Substitutions in a minibinder directed at an MSF1-domain-containing protein

The target was an MSF1-domain-containing protein from Saccharomycetales.

Target sequence: MVLWYRSEHNYDFNFATVSLAYFIRYPNPFASHVLSDDTIERFVDAEGKLHSTRIIYKQGKLPRFVRPFLKKVGGTWILEKSIINPQTCEMQTWTSNLDHRRILQVHESAHYKSKSLNAPSTSVRYDVSFSSNFGSWGIKDRIESWSYTRFGENLNKSKKGMFFVMSSLKEHGWNKLREMQIAIKHQPIVEE

Starting minibinder sequence: MSKKEKAKLIVKKARKQYPELRSIDEEEMVKMALELMLFFDDPDEVYFFLVLPFKLLLEKRNQ

Backbone model:
């Protein structure tokens, strides 16, 4: 069974700012579970669109009822693809987990759109699917339901992270934002 | 080559490709490129995000 999550959101920032923030959003205070992101492919095509592929490692928080099955798992690898079309002021993104797919497969797509490059807002529509091949003992529906609820929380954190970056650029400038990101990155994960 | 020299080359390339950008102060564009270089190591990414704010405006003028 596949469970779908659909959501819409509006950022009160122009397309250039939103699309830029998407690529520089990590680290931020609302994304402490994102441990790394690395661009593995990027190019501008003949139509002037920017294609990017990133690999992201996330520290996962799992519900207690699945932890006996996954207790040796420290995190999850995520593949992210994106295309920015500056001619139409659109950005398409696709993400999915690369590992632990027997337990849960998450496929997210997002479509960012603005009326023009200078328009003061950018809308985004999210379409996310959750499916599990872990059907034994009737826990499949619990995995999907938990994932649905947790995705709502994670999406809210993602929106706050995007807003933090864009607001910081506006209020504090580029150097201050970079200094804050460096400080976050050097915080020890395990502190005394 | 210094980051400032790299930024100047990126700006020069942008103003050559899009002559309309010559109406914008060149030193301001160099500052923008330097700011992008805080976040991007790849000159092609810096170039893309440098010209992005202007691309749609330029395309509107051609229609």
């Amino acid at each position: 069974m596949v469970l779908w999550y659909r959501s819409e959101h509006n950022y009160d920032f122009n397309f250039a700012t939103v699309s830029l923030a998407y690529f520089i959003r990590y680290p931020n205070p609302f994304a402490s579970h994102v441990l790394s992101d690395d661009t593995i492919e990027r190019f501008v095509d003949a139509e002037g669109k920017l294609h990017s592929t990133r690999i992201i490692y996330k520290q996962g928080k799992l519900p207690r009822f699945v932890r006996p099955f996954l207790k040796k798992v420290g995190g999850t690898w995520i593949l992210e693809k994106s295309i920015i079309n500056p001619q139409t002021c659109e950005m398409q993104t696709w993400t999915s987990n690369l590992d632990h797919r027997r337990i849960l497969q998450v496929h997210e797509s997002a479509h960012y759109k603005s009326k023009s490059l200078n328009a003061p807002s950018t809308s985004v529509r999210y379409d996310v699917s959750f499916s599990s091949n872990f059907g034994s003992w009737g826990i499949k529906d619990r995995i999907e339901s938990w994932s649905y609820t947790r995705f709502g929380e994670n999406l809210n954190k993602s929106k706050k992270g995007m807003f933090f970056v864009m607001s910081s650029l506006k209020e504090h400038g580029w150097n201050k934002l970079r200094e804050m990101q460096i400080a976050i990155k050097h915080q020890p994960i395990v502190e005394e | 080559m210094s980051k400032k020299e790299k930024a100047k080359l990126i700006v020069k390339k942008a103003r050559k490709q899009y002559p309309e950008l010559r109406s914008i102060d060149e030193e301001e564009m160099v500052k923008m490129a330097l700011e992008l270089m805080l976040f991007f190591d790849d000159p092609d990414e810096v170039y893309f995000f440098l010209v992005l704010p202007f691309k749609l405006l330029l395309e509107k003028r051609n229609q």

All structures and outcomes described here were predicted by computation, and none was measured.

The first variant carried Met37Gln, in helix 3 of the binder, and was expected to bind the target about as tightly as the starting design. Neither methionine nor glutamine made lasting contact with the target, which probably explained why a more polar side chain was tolerated. The starting design remained the current lead.

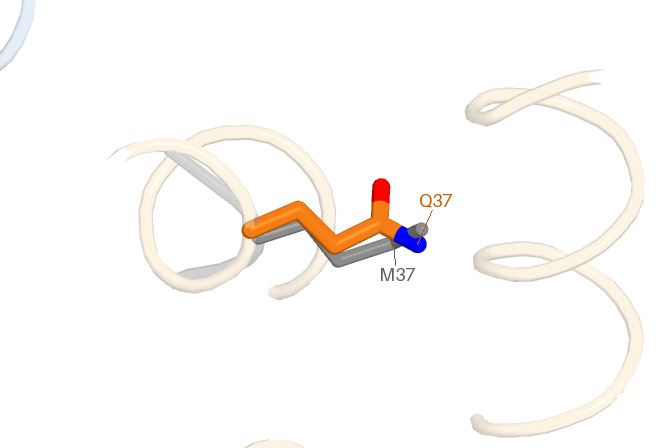
The binder's Met37Gln site, with the old side chain in gray and the new in orange; target residues, blue in close-ups, were too distant to be drawn. Each close-up shows one of several predicted models, with close polar atoms joined by dashes; only those that persist from model to model count as bonds in the text.

For the Met32Gln variant, also altered in helix 3, the predicted binding was better. Position 32 did not engage the target with either side chain, and a salt bridge from binder Glu45 to target Arg42 was lost, so the contacts did not explain the gain. This variant became the current lead.

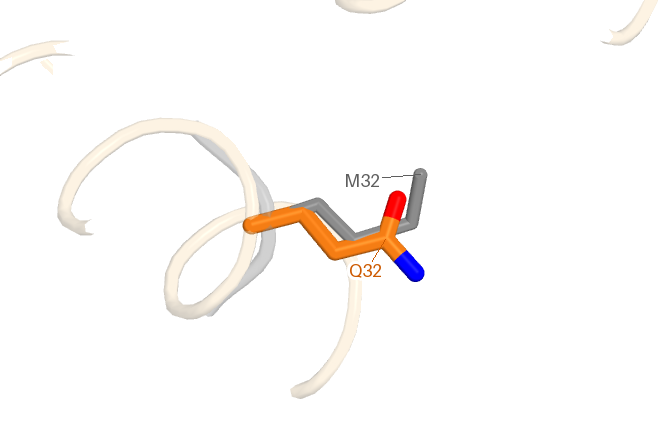
Met32Gln in the binder, with no target residue near enough to show.

Once Glu35Trp was introduced into helix 3, the modelled interaction weakened greatly. The glutamate had rested against target Trp174 and formed a hydrogen bond with it, whereas the tryptophan variant could not be placed reliably on the target. A bulky, rigid ring may have been difficult to accommodate beside Trp174. The substitution was discarded.

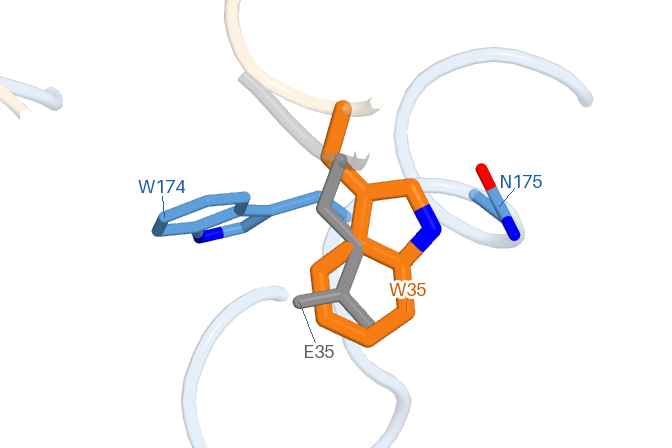
Glu35Trp, shown with target Trp174 and Asn175.

The variant combining Phe48Met and Glu59Ile, both in helix 4, was predicted to bind far less tightly than the current lead. Binder Phe48 had packed against target Leu50, Ile84 and Pro86, while Glu59 had only grazed target Gln87. No dependable bound arrangement emerged after the change. Removing the ring from its hydrophobic patch seemed the likelier cause, although the two effects could not be separated. Neither substitution was kept.

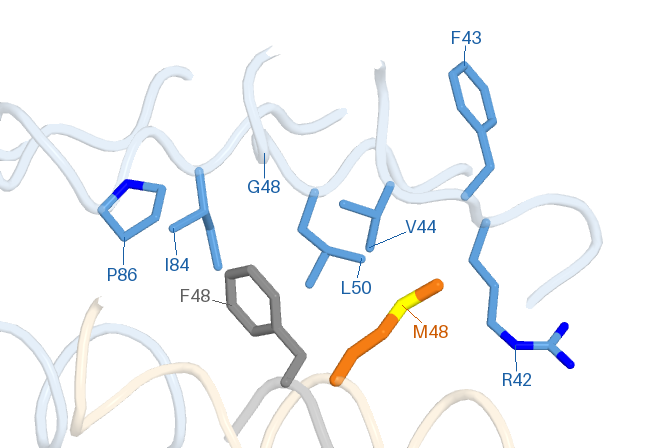
Phe48Met among target residues including Val44, Leu50, Ile84 and Pro86.

The Glu35Lys variant was expected to bind more tightly than the current lead. Lysine gave up the hydrogen bond to target Trp174 but still lay against that residue, plausibly because a long, flexible chain with a positive tip suits an electron-rich indole ring. Elsewhere, binder Phe39 reached target Gln181, and binder Glu45 regained its salt bridge to target Arg42 as binder Asp44 lost one. Lys35 was carried forward alongside Gln32.

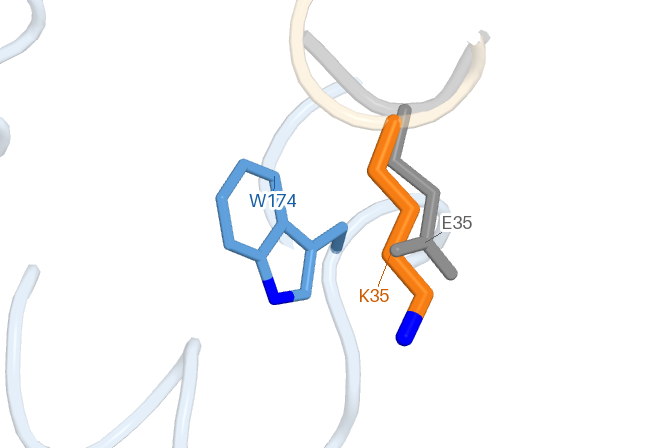
Glu35Lys beside target Trp174.

For the Lys35Ala variant, the computed binding was worse. Alanine still touched target Trp174, but the contact between binder Phe39 and target Gln181 disappeared. A methyl group offers much less surface than lysine and carries no charge, and either difference could have mattered next to the indole. The current lead retained Lys35.

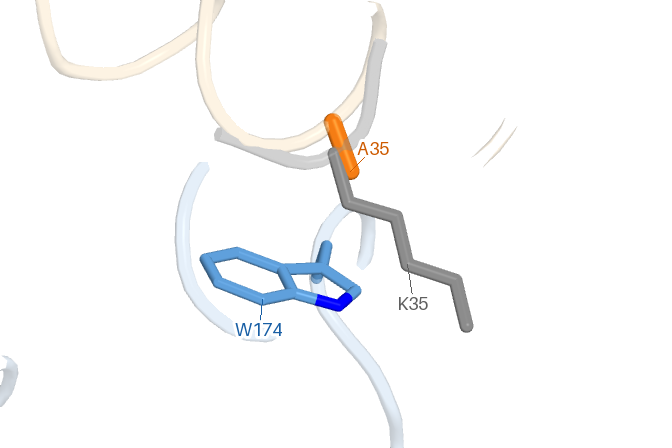
Lys35Ala beside target Trp174.

With Phe40Glu, in the binder loop between helices 3 and 4, the predicted interaction weakened sharply. The phenylalanine had sat against target Leu20, Phe23 and Ile24, a nonpolar patch on a helix, and its replacement left the binder without a credible position on the target. Burying a carboxylate there would presumably have cost its hydration without supplying a polar partner. Phe40 was retained.

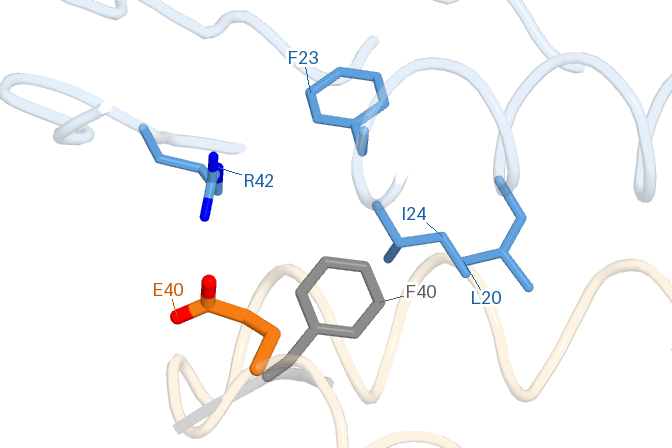
Phe40Glu with target Leu20, Phe23, Ile24 and Arg42.

A variant pairing Lys35Gln in helix 3 with Phe49Tyr in helix 4 was computed to bind much less tightly than the current lead. Lys35 had leaned on target Trp174, and Phe49 had been surrounded by target Leu20, Phe23, Leu50 and Ile84. The new complex was too uncertain for contacts to be assigned. The tyrosine hydroxyl may have fitted poorly in those hydrophobic surroundings, but losing the lysine could also have contributed. Both substitutions were dropped.

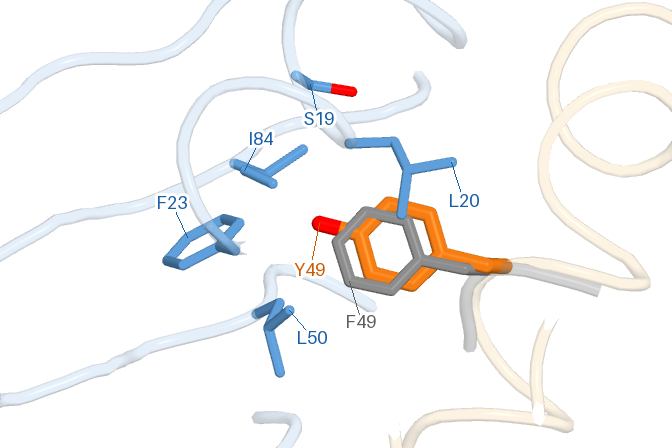
Phe49Tyr with target Ser19, Leu20, Phe23, Leu50 and Ile84.

The variant carrying Pro53Phe and Glu59Lys, both in helix 4, was expected to bind far more tightly than the current lead. Proline had only brushed target Ala16 and Leu117, whereas phenylalanine packed against target Ala16 and Leu20. Position 59 exchanged a marginal contact with target Gln87 for packing against target Asn118. Along the same helix, binder Phe49 gained contact with target Ser19, binder Leu52 shifted from target Pro86 to Leu117, and binder Leu56 reached Asn118.

Proline lacks the backbone amide hydrogen used in helical hydrogen bonding, so its removal may have let the helix settle better against the target. The added ring or the charge reversal could also have helped, and neither substitution could be credited alone. Both entered the current lead.

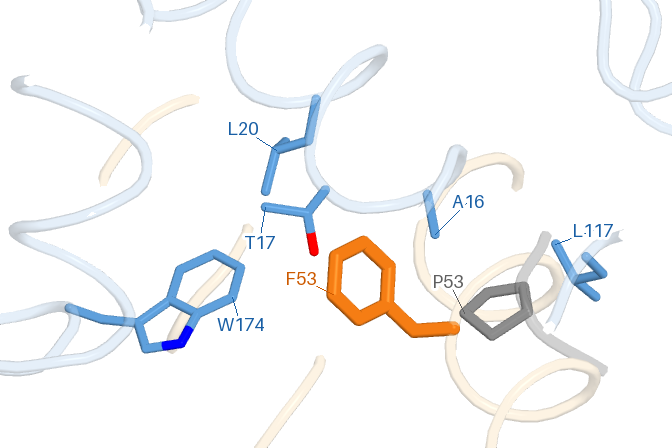
Pro53Phe with target Ala16, Thr17, Leu20, Leu117 and Trp174.

For the variant with Ser2Thr, near the binder's amino terminus, and Lys16Glu, in helix 1, the modelled binding was essentially no different. Neither position had a persistent partner on the target before or after, which was consistent with even a charge reversal having little effect. The pair was not carried forward.

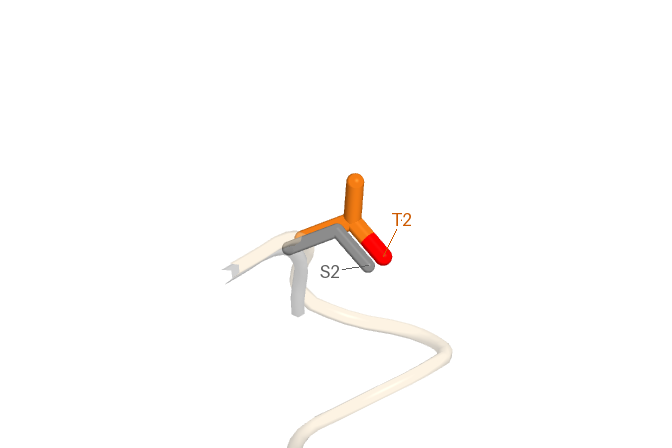
Ser2Thr in the binder, with no target residue within drawing distance.

Once Lys35Phe was introduced, the predicted interaction weakened severely. Lysine had packed against target Trp174, but with phenylalanine no trustworthy complex was obtained. Together with the earlier tryptophan result, this suggested that position 35 accommodated slender, flexible side chains better than aromatic rings, even though its partner was itself aromatic. Lys35 stayed in place.

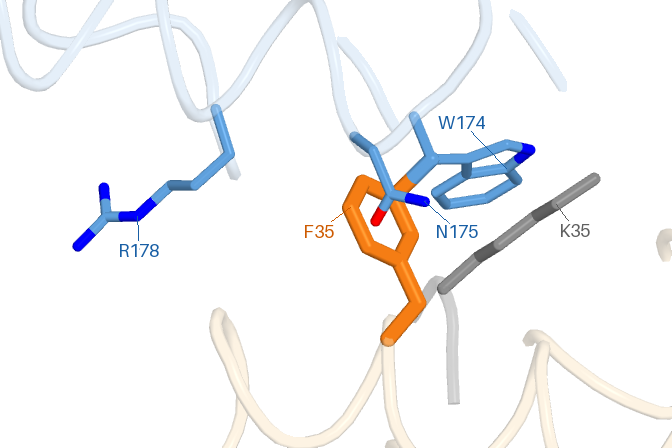
Lys35Phe with target Trp174, Asn175 and Arg178.

The Phe39Gln variant, altered at the end of helix 3, was predicted to bind far less tightly than the current lead. Phe39 had bridged two helical segments of the target, touching Ile24 on one and Trp174, Leu177 and Arg178 on the other. With glutamine, the binder's placement became unreliable, probably because a smaller, polar amide could not replace that broad nonpolar surface. The substitution was rejected.

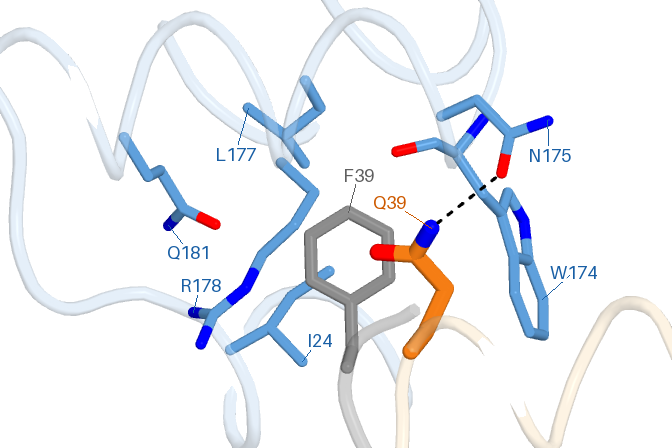
Phe39Gln among target residues including Ile24, Trp174, Leu177 and Arg178.

The Phe48Tyr variant was expected to bind much more weakly than the current lead. Tyrosine preserved the packing against target Leu50, Ile84 and Pro86, added target Val44, and formed hydrogen bonds to the target backbone at Gly48 and Ile84. Binder Lys59 also gained contact with target Leu117. These richer contacts did not account for the loss. One possibility was that burying the hydroxyl cost more than its hydrogen bonds returned. Phe48 was kept.

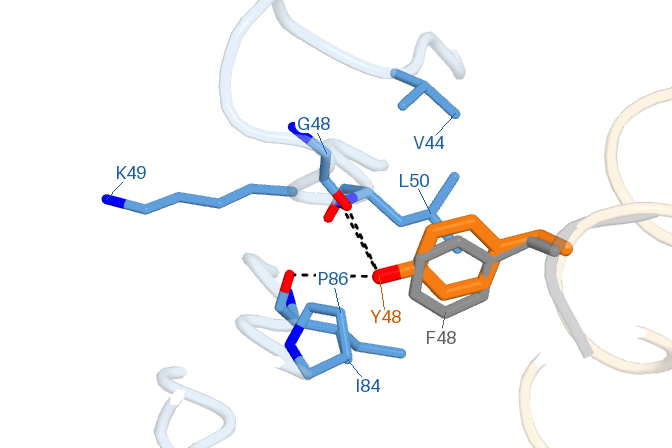
Phe48Tyr among target residues including Val44, Gly48, Leu50, Ile84 and Pro86.

For the Asp44Ile variant, changed near the start of helix 4, the computed binding improved. In the current lead the aspartate had no stable contact with the target, whereas isoleucine packed against target Arg42. Arginine has an aliphatic stem as well as a charged tip, and a branched hydrocarbon may have complemented the salt bridges already offered by binder Asp42 and Glu45. This variant became the current lead.

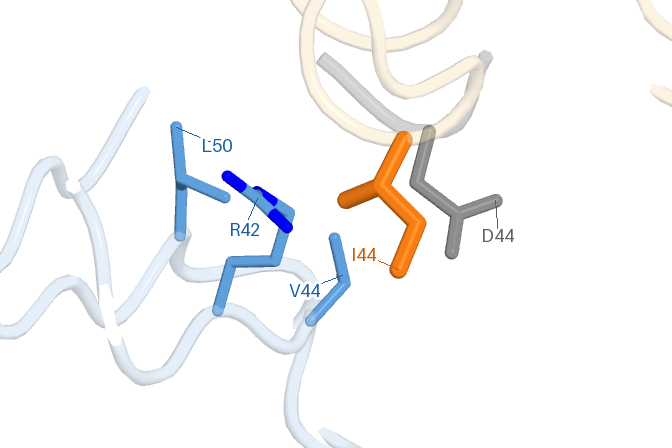
Asp44Ile with target Arg42, Val44 and Leu50.

With Phe49Val, the modelled interaction became far weaker. The phenylalanine had reached from helix 4 to target Ser19, Leu20, Phe23 and Ile84, and the valine variant had no well-defined binding mode. Hydrophobicity alone appeared insufficient, since valine was probably too short to fill the site, and its branched side chain is also less favorable in a helix. The current lead kept Phe49.

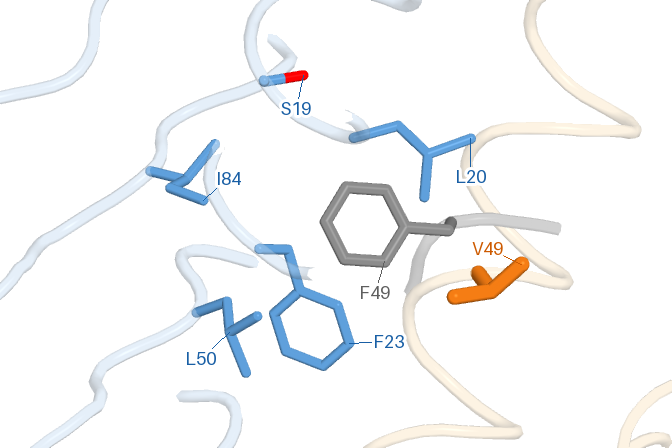
Phe49Val with target Ser19, Leu20, Phe23, Leu50 and Ile84.

The Gln63Ser variant, altered at the binder's carboxyl terminus, was predicted to bind about as tightly as the current lead. Glutamine had formed a hydrogen bond with target Asn118, which the shorter serine scarcely reached. Such a bond at a chain end, likely mobile and in competition with water, seemed to contribute little. The substitution was not adopted.

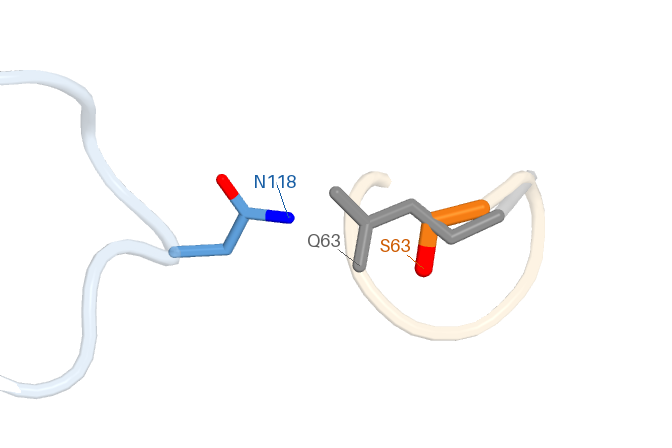
Gln63Ser near target Asn118.

The Phe53Lys variant was expected to bind roughly as tightly as the current lead. The packing against target Ala16 and Leu20 was lost and lysine found no regular partner, although binder Phe49 regained contact with target Leu50. The ring at position 53 therefore appeared dispensable, and the earlier gain from Pro53Phe with Glu59Lys may have owed more to removing proline, to the change at position 59, or to both. The current lead was left unchanged.

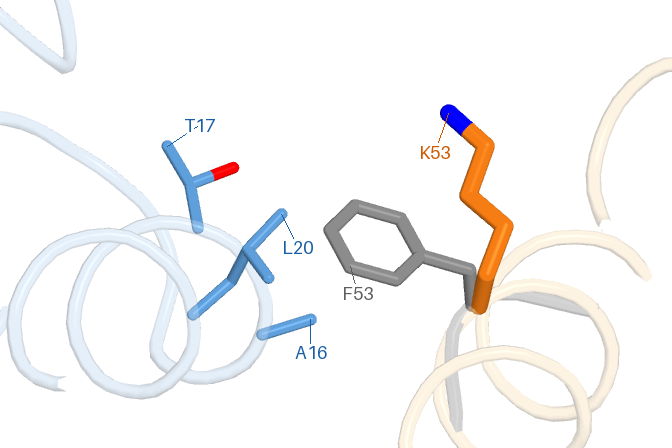
Phe53Lys with target Ala16, Thr17 and Leu20.

The best design overall carried Met32Gln, Glu35Lys, Asp44Ile, Pro53Phe and Glu59Lys. Its interface was modelled with confidence, and it was predicted to bind far better than the starting design.

Final sequence: MSKKEKAKLIVKKARKQYPELRSIDEEEMVKQALKLMLFFDDPIEVYFFLVLFFKLLLKKRNQ

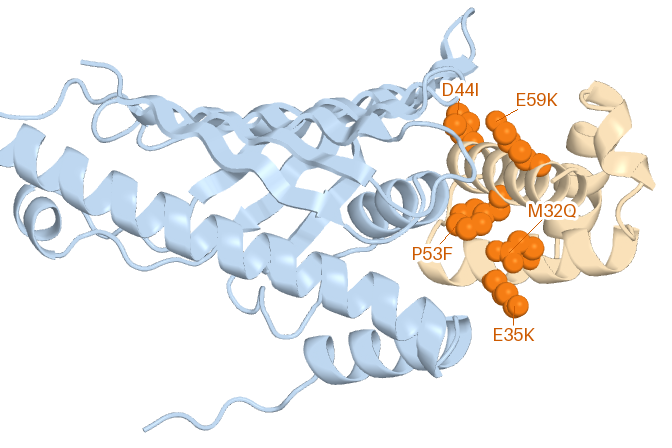
The whole final complex, with the target in pale blue, the binder in pale orange and the side chains that differ from the start as orange spheres.

Taken together, the predictions favored an interface built on phenylalanines at binder positions 39, 40, 48 and 49. Phe39 joined target Ile24 to the helix bearing Trp174, Phe40 and Phe49 covered the target surface around Leu20 and Phe23, and Phe48 occupied the target patch formed by Leu50, Ile84 and Pro86. Every variant that replaced one of these rings fared far worse, although Phe48Met and Phe49Tyr were examined only alongside other substitutions.

Around that core, the predictions favored lysine at binder position 35 against target Trp174, and isoleucine at 44 against target Arg42, flanked by the binder's acidic Asp42 and Glu45, which were never varied. They also favored replacing proline at 53 in combination with lysine at 59, near target Asn118, with either phenylalanine or lysine serving at 53. Glutamine at 32 was preferred for reasons the contacts did not reveal. The changes to avoid, according to the models, were aromatic rings or alanine at position 35, and charged, polar or smaller side chains in the phenylalanine core, including tyrosine at 48 despite its added hydrogen bonds.